Scientist: The binder covers a surface made mostly of loops on pyridoxal kinase from Hyphomicrobiales.

The target sequence is: MSVISIQSQVAWGHVGNSAAVFPIQLAGIDVVAVPTTLLSNRPGYPTIRGRVLDVQLVADLLQGVEERGAIAAATMILSGYLGSADIAHEVADFVARAKAQNPALLYCCDPVLGDRDRGMFVRPDIPPLVRDTLCPLADIITPNHFEFEFLCGARAATAGDLIARAGAVMARGPSTIVVTSAELADTPDGEIETLAIERSGGWRVRTPRVPISPSGTGDLFAALFASARVRGAATPAALSYAASAIHGVLERTAQRGTEEMRIVESADVMLDPKRRFAAIATPHHPGRVS

The starting design, a helical minibinder of 94 residues, is: SRERLYDELEVAYEYASSLLERAPGLSPKDFQEQVNHMYLLYGSQLISLLEEFMPPGDVEEYKRLRERARREETVEALRALIEYLRELMSRVFA

Backbone model:
Amino acid sequence: MSVISIQSQVAWGHVGNSAAVFPIQLAGIDVVAVPTTLLSNRPGYPTIRGRVLDVQLVADLLQGVEERGAIAAATMILSGYLGSADIAHEVADFVARAKAQNPALLYCCDPVLGDRDRGMFVRPDIPPLVRDTLCPLADIITPNHFEFEFLCGARAATAGDLIARAGAVMARGPSTIVVTSAELADTPDGEIETLAIERSGGWRVRTPRVPISPSGTGDLFAALFASARVRGAATPAALSYAASAIHGVLERTAQRGTEEMRIVESADVMLDPKRRFAAIATPHHPGRVS
Amino acid sequence: SRERLYDELEVAYEYASSLLERAPGLSPKDFQEQVNHMYLLYGSQLISLLEEFMPPGDVEEYKRLRERARREETVEALRALIEYLRELMSRVFA
């Protein structure tokens, strides 16, 4: 079991591969980490050093791991922050090539584009490539609520809206859509939701809002969900696990009062979450095909 | 190529202009983070293209304005950079 993880990388802190690699390894899954950036830290600090990698370096790394047999050994490719349009194209080509060689391989695209508070924080040529090229190649996508609305081209204020919009997105490629950090009309005050939608059913999980906003929570969620799926969990079980584990990591982080997530310290919580939040079936109407 | 330089300048201009429009709705910390994203995304690759096709004075002015935007993290510094990006775009093929 292995995951090829193609995301940003920082020397200090926990975003991209620097948030994702340890949780996946903790689950007993080998990680082939391919960076799209090499940075001293995430952009939220007063200074930053490093850069988005040149596309030739990313292409060379992907070719090199392919030469080591990484595609044949992989259960999943996970992608996150891409950095440039050229890298997005190289990742799309790699995914297409990998799926041709290993038809059982899953592609999980975390469509990292932005959030409600900051808007888009990627290059403007990235969102169309994610929507029109990478997501259609994916089996699983893990947008936050803001990113989901971009992908479907409409607001999704209710669970009904979200499920209907997800159906249209699934018609274009992905069979599993996980919408994180959802705040819907019926979401209770003080809580947040994550929803997973497939043709067979929809599920929602509600967790208490932890009053912190560290960077990399989306990257951590995608890694936890991906690891559960790689280990053979069905979608509702993977959803429940990922939501429960990240809630525990966030509680530990809040207790420490640190700006960076306490990922390594929270290994115990990710192995066995103390609070488990159930994935509850949503009201769901299959299409009119029966 | 000069076409690649123009494309990179256009993408930088669009990002910076979008950030300027959104700035009133951003917290100071979120604005700072967005400026750091811009600094990261339009750094060494764009500077290398400028060095290849534009006079050294244009390269040095871009570097100065980019560094000012990172250092000051103000709407005024961002606006100055945006104005200069537009001027550069008009001169790529002139």

Colleague: Every structure and every effect on binding here is computed by a predictive model, not measured. Each step is compared with the working design, meaning the best so far.

Scientist: Does N36F, in the binder's second helix, hurt binding?

Colleague: Yes, predicted binding suffers badly, and the edit is dropped. The asparagine hydrogen-bonds to the backbone of target P43 and Y45 and rests against P43 and I48. With phenylalanine, the binder has no reliable placement, perhaps because the ring is bulkier and cannot form those bonds.

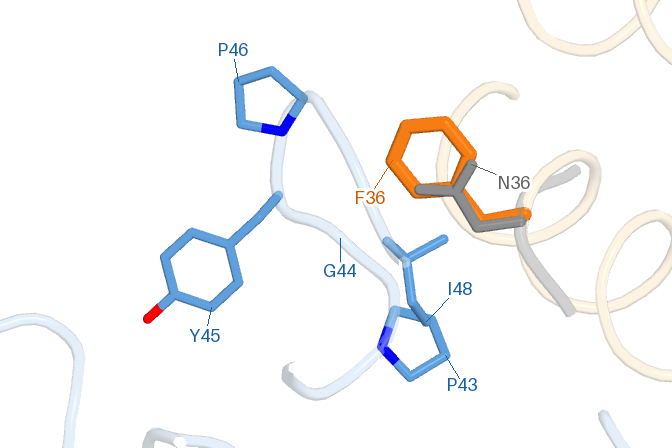
N36F beside target P43, Y45 and I48, with the old side chain gray, the new one orange and target residues blue. Only one of the repeated predictions is pictured each time, with dashes for its possible hydrogen bonds; the text counts only contacts that most of the models share.

Scientist: What follows from D30S, E33K and L40G together, all in that helix?

Colleague: Decline, and a large one in the prediction, so none is kept. Binder D30 touches target R118, binder E33 forms a salt bridge with it, and binder L40 lies against target L39, R51 and V52. The variant's position is uncertain. Reversing a charge beside arginine could hurt, as could putting glycine in a helix, but the effects cannot be separated.

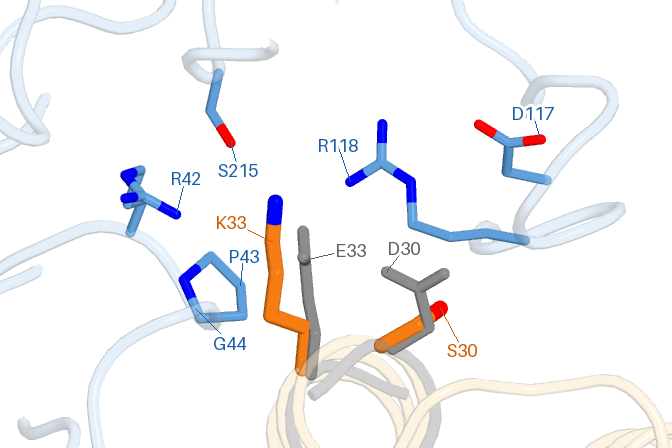
E33K and D30S laid onto the working design's pose, near target P43, G44 and R118.

Scientist: Is E8D, in the first helix, bad news for binding?

Colleague: Neither good nor bad, as modelled, so E8 stays. Both acids form a salt bridge with target R123, suggesting that this pairing tolerates a shorter side chain.

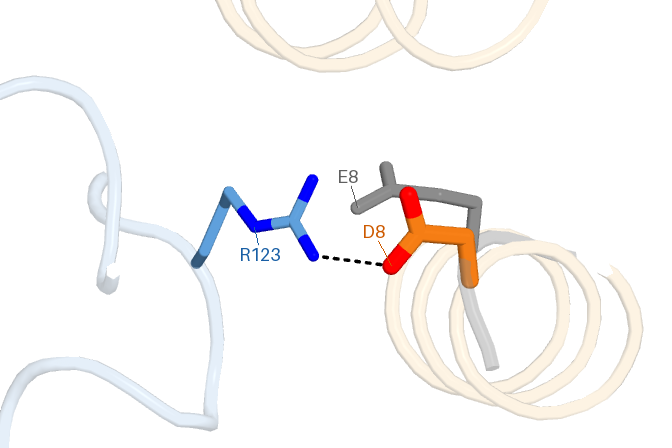
E8D beside target R123.

Scientist: Characterise the outcome of combining E8V and Y15R in the first helix with R70V in the fourth.

Colleague: Severely impaired binding is predicted, and all are discarded. They remove a possible repulsion from target R49, but also the acid paired with target R123 and the ring lying against target F121, V122 and P124. No dependable complex emerges. Those losses may outweigh any relief, though no single edit can be blamed.

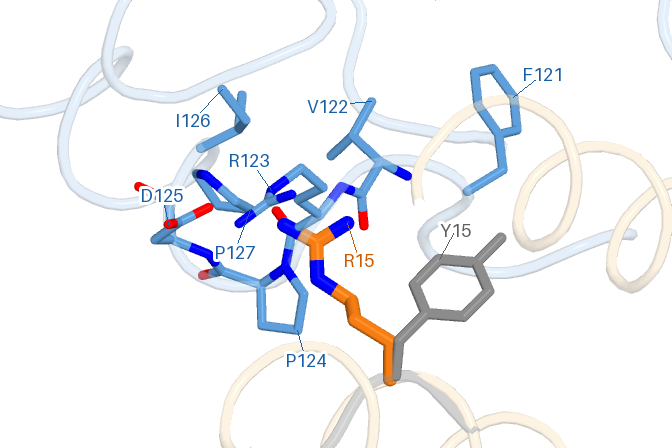
Y15R laid onto the working design's pose, near target F121, V122 and P124.

Scientist: Does N36L hurt binding?

Colleague: Yes, heavily in the prediction, so N36 remains. Leucine is close to asparagine in shape, yet the binder cannot be placed with confidence. That points to the missing amide and its bonds to the target backbone, more than to size alone.

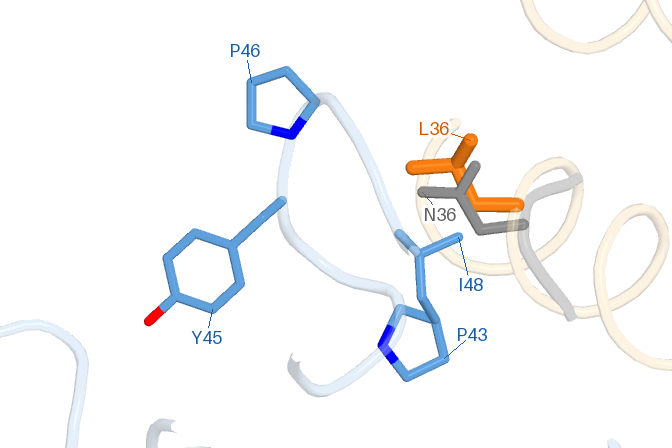
N36L near target P43, Y45 and I48.

Scientist: Give me a verdict on the effect of N36Y.

Colleague: Decline, again predicted to be steep, and the edit is set aside. The binder's placement is unresolved. Tyrosine can hydrogen-bond, but its hydroxyl sits beyond a large ring, probably too far out to replace the compact amide.

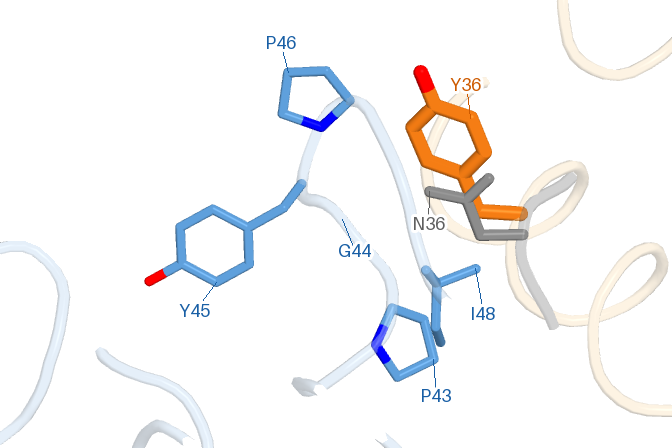
N36Y near target P43, G44, Y45 and I48.

Scientist: Is S44W, in the third helix, bad news?

Colleague: No, expected binding is about level, and S44 stays. Serine only grazes target R51, whereas tryptophan lies against target R51 and D54 and hydrogen-bonds to the backbone of V52. The contacts do not explain why this brings no gain.

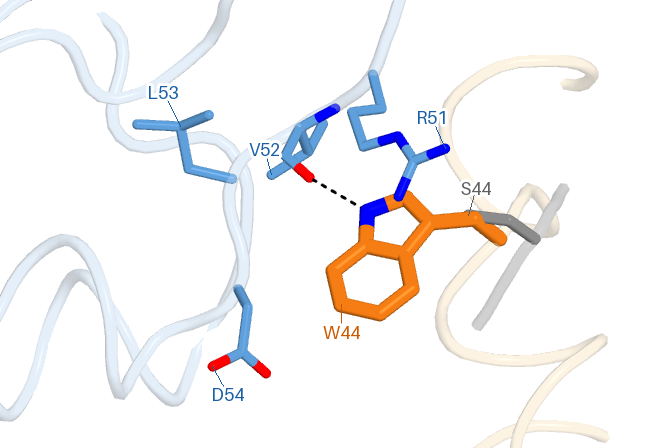
S44W beside target R51, V52 and D54.

Scientist: How would you characterise L40A?

Colleague: Essentially unchanged binding in the model, so leucine is retained. Alanine gives up the contacts with target L39, R51 and V52, while binder H37 gains a hydrogen bond to the backbone of target F121. Either that compensates or the leucine contributes little.

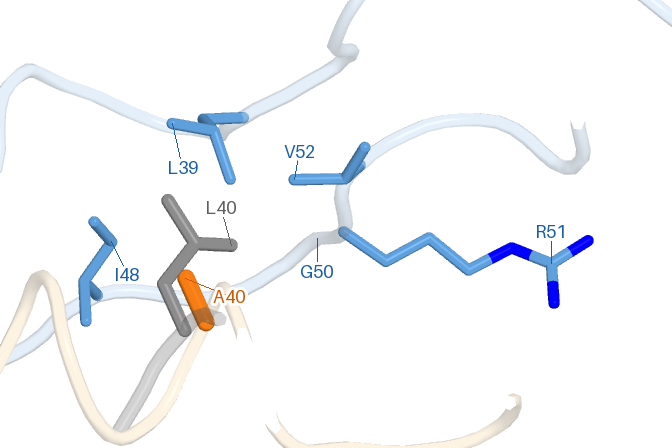
L40A near target L39, R51 and V52.

Scientist: Does V11M, in the first helix, hurt binding?

Colleague: No, computed binding hardly moves, and V11 stays. Valine touches target R123 and D125, while methionine touches P124 and D125. Binder L41 gains a backbone hydrogen bond to target R123, but binder Y15 loses contact with target V122 and P124, so it looks like an even trade.

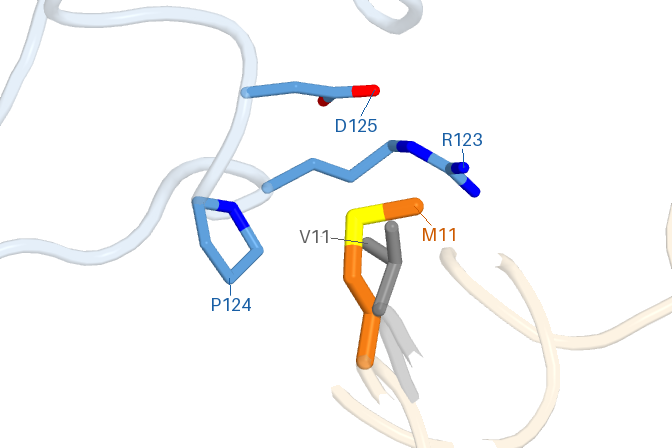
V11M beside target R123, P124 and D125.

Scientist: Sum up Y42F, in the loop after the second helix.

Colleague: Improvement, predicted to be large, and F42 enters the working design. Both rings rest against target R123, and only a hydroxyl is removed. Elsewhere, binder H37 now touches and hydrogen-bonds to target Y81, although binder E33 loses its packing against target R118 and binder E8 comes near the like charge of target D125. The hydroxyl may be costly to bury, or its removal may let the binder settle differently.

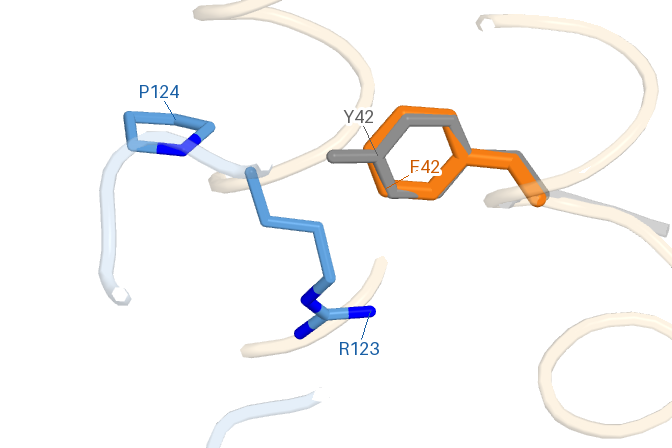
Y42F beside target R123 and P124.

Scientist: Is L41N, at the end of the second helix, bad news?

Colleague: Yes, modelled binding is weaker, so L41 stays. Asparagine still touches target R123 and adds a backbone hydrogen bond to it. However, the hydrogen bonds from binder H37 to target Y81 and from binder Y15 to the backbone of target F121 disappear. A nonpolar side chain seems to seat this region better.

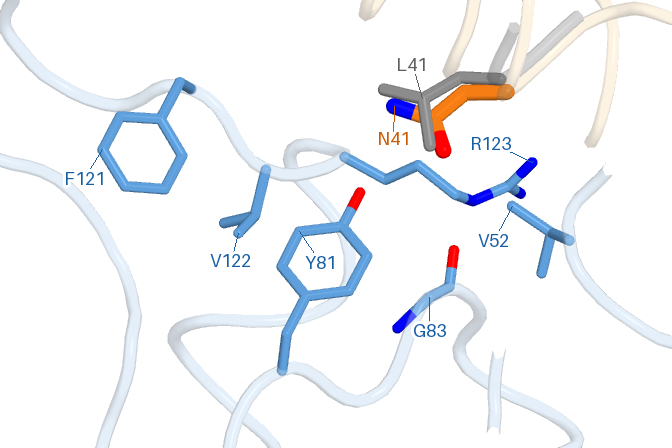
L41N near target Y81, F121 and R123.

Scientist: Characterise the outcome of D7Y, in the first helix.

Colleague: Improved binding is predicted, and Y7 is carried forward with F42. Aspartate makes no lasting contact, whereas tyrosine reaches target D125, lying against it and forming a hydrogen bond. Binder E8 also no longer sits close to that acid. Offering a carboxylate a donor, with less negative charge nearby, plausibly accounts for the gain.

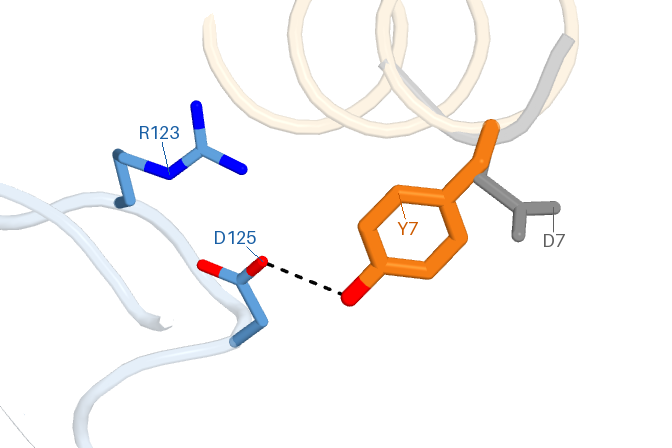
D7Y near target R123 and D125.

Scientist: Does L40I hurt binding?

Colleague: No, expected binding is much the same, and the edit is not adopted. Isoleucine keeps the contact with target L39 and exchanges target R51 for I48. Binder Y15 loses its hold on target F121, and binder H37 its hydrogen bond to target Y81, at no evident cost.

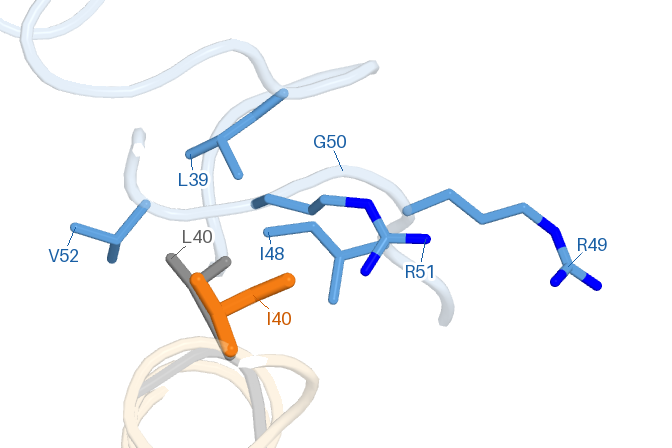
L40I near target L39, I48 and R51.

Scientist: What effect does Q34W have, in the second helix?

Colleague: None, or close to it, in the prediction, so Q34 stays. Both residues hydrogen-bond to the backbone of target R118, and tryptophan also covers target R118, M120 and F121. That may be offset as binder R22 loses its bond to the target M120 backbone and binder L26 loses touch with target R118.

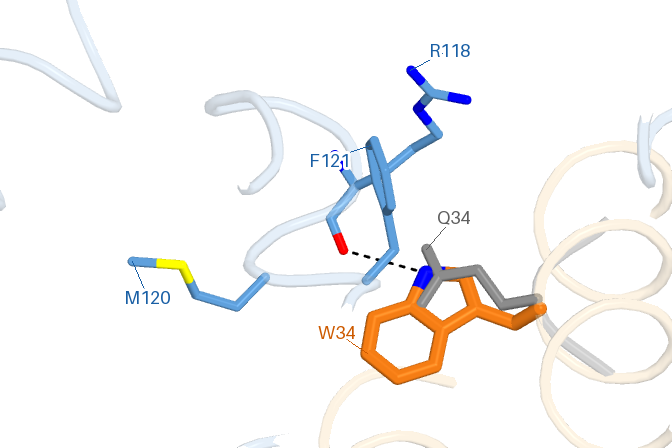
Q34W beside target R118, M120 and F121.

Scientist: Is the combination of D30N, Q34V and L40I bad news?

Colleague: No, it is good news for predicted binding, and all three join the working design. Binder N30 touches target R118 as the aspartate does, V34 replaces a bond to that arginine's backbone with packing, and binder I40 meets target I48 as well as L39 and R51. Binder E33 regains its packing against target R118, though losses include a salt bridge from binder K29 to target E259. Since L40I alone is neutral, the gain presumably needs at least one of the other edits.

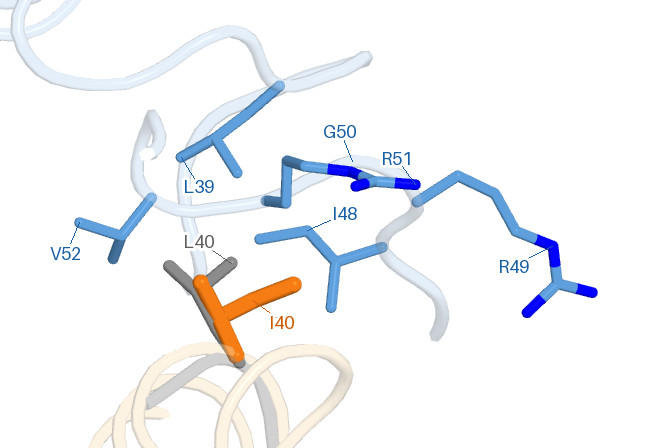
L40I among target L39, I48, R51 and V52.

Scientist: Characterise V11Y and H37I together with the loop edit E73W.

Colleague: Impaired binding, as computed, so none is kept. Binder Y11 touches target P124 and D125 but lacks valine's contact with R123. Binder I37 meets target P43 and F121 as histidine does, and binder W73 rests on target P46, which glutamate only brushes. Binder Y7 loses its hydrogen bond to target D125, which may matter, but the responsible edit is unclear.

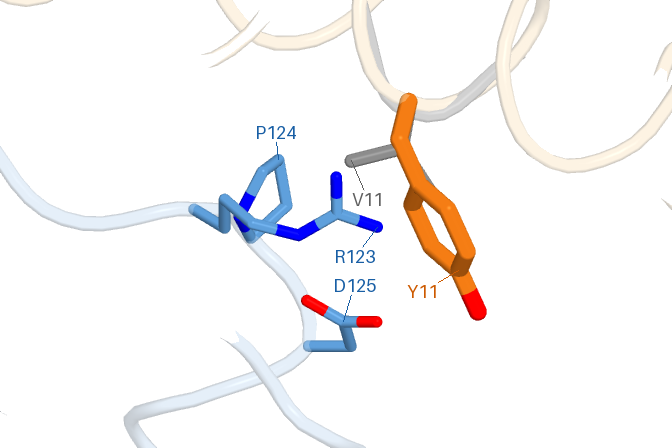
V11Y beside target R123, P124 and D125.

Scientist: Which design ranks highest overall?

Colleague: The one carrying D7Y, D30N, Q34V, L40I and Y42F. Its predicted binding is far better than the start's, and its interface is modelled with confidence.

Its sequence is: SRERLYYELEVAYEYASSLLERAPGLSPKNFQEVVNHMYILFGSQLISLLEEFMPPGDVEEYKRLRERARREETVEALRALIEYLRELMSRVFA

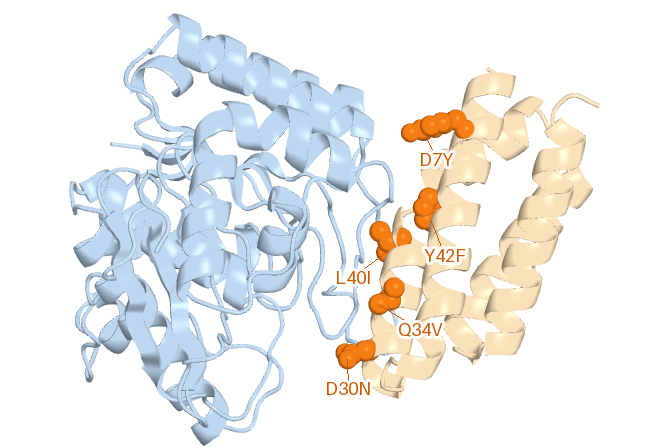
The whole final complex, with the target pale blue, the binder pale orange and side chains that differ from the start as orange spheres.

Scientist: What does this target want from a binder?

Colleague: The predictions favor side chains that satisfy the exposed backbone of its loops and pack around its arginines. The clearest case is the small amide of binder N36, bonded to the backbone of target P43 and Y45. Around target R123, they favor nonpolar L41 and F42 on the binder, with either acid at position 8 supplying a salt bridge. Tyrosine at binder position 7 suits target D125.

Binder Y15 lies along target F121, V122 and P124, and binder E33 pairs with target R118. Both look worth keeping, though the evidence comes only from combined edits, as it does for N30 and V34 beside that arginine. Binder position 40 is permissive, accepting leucine, isoleucine or alanine.

The predictions argue against leucine or an aromatic ring at binder position 36, asparagine at 41 and a ring hydroxyl at 42. Tryptophan at 34 or 44 adds contact without improving predicted binding, so covering more of the target is not enough by itself.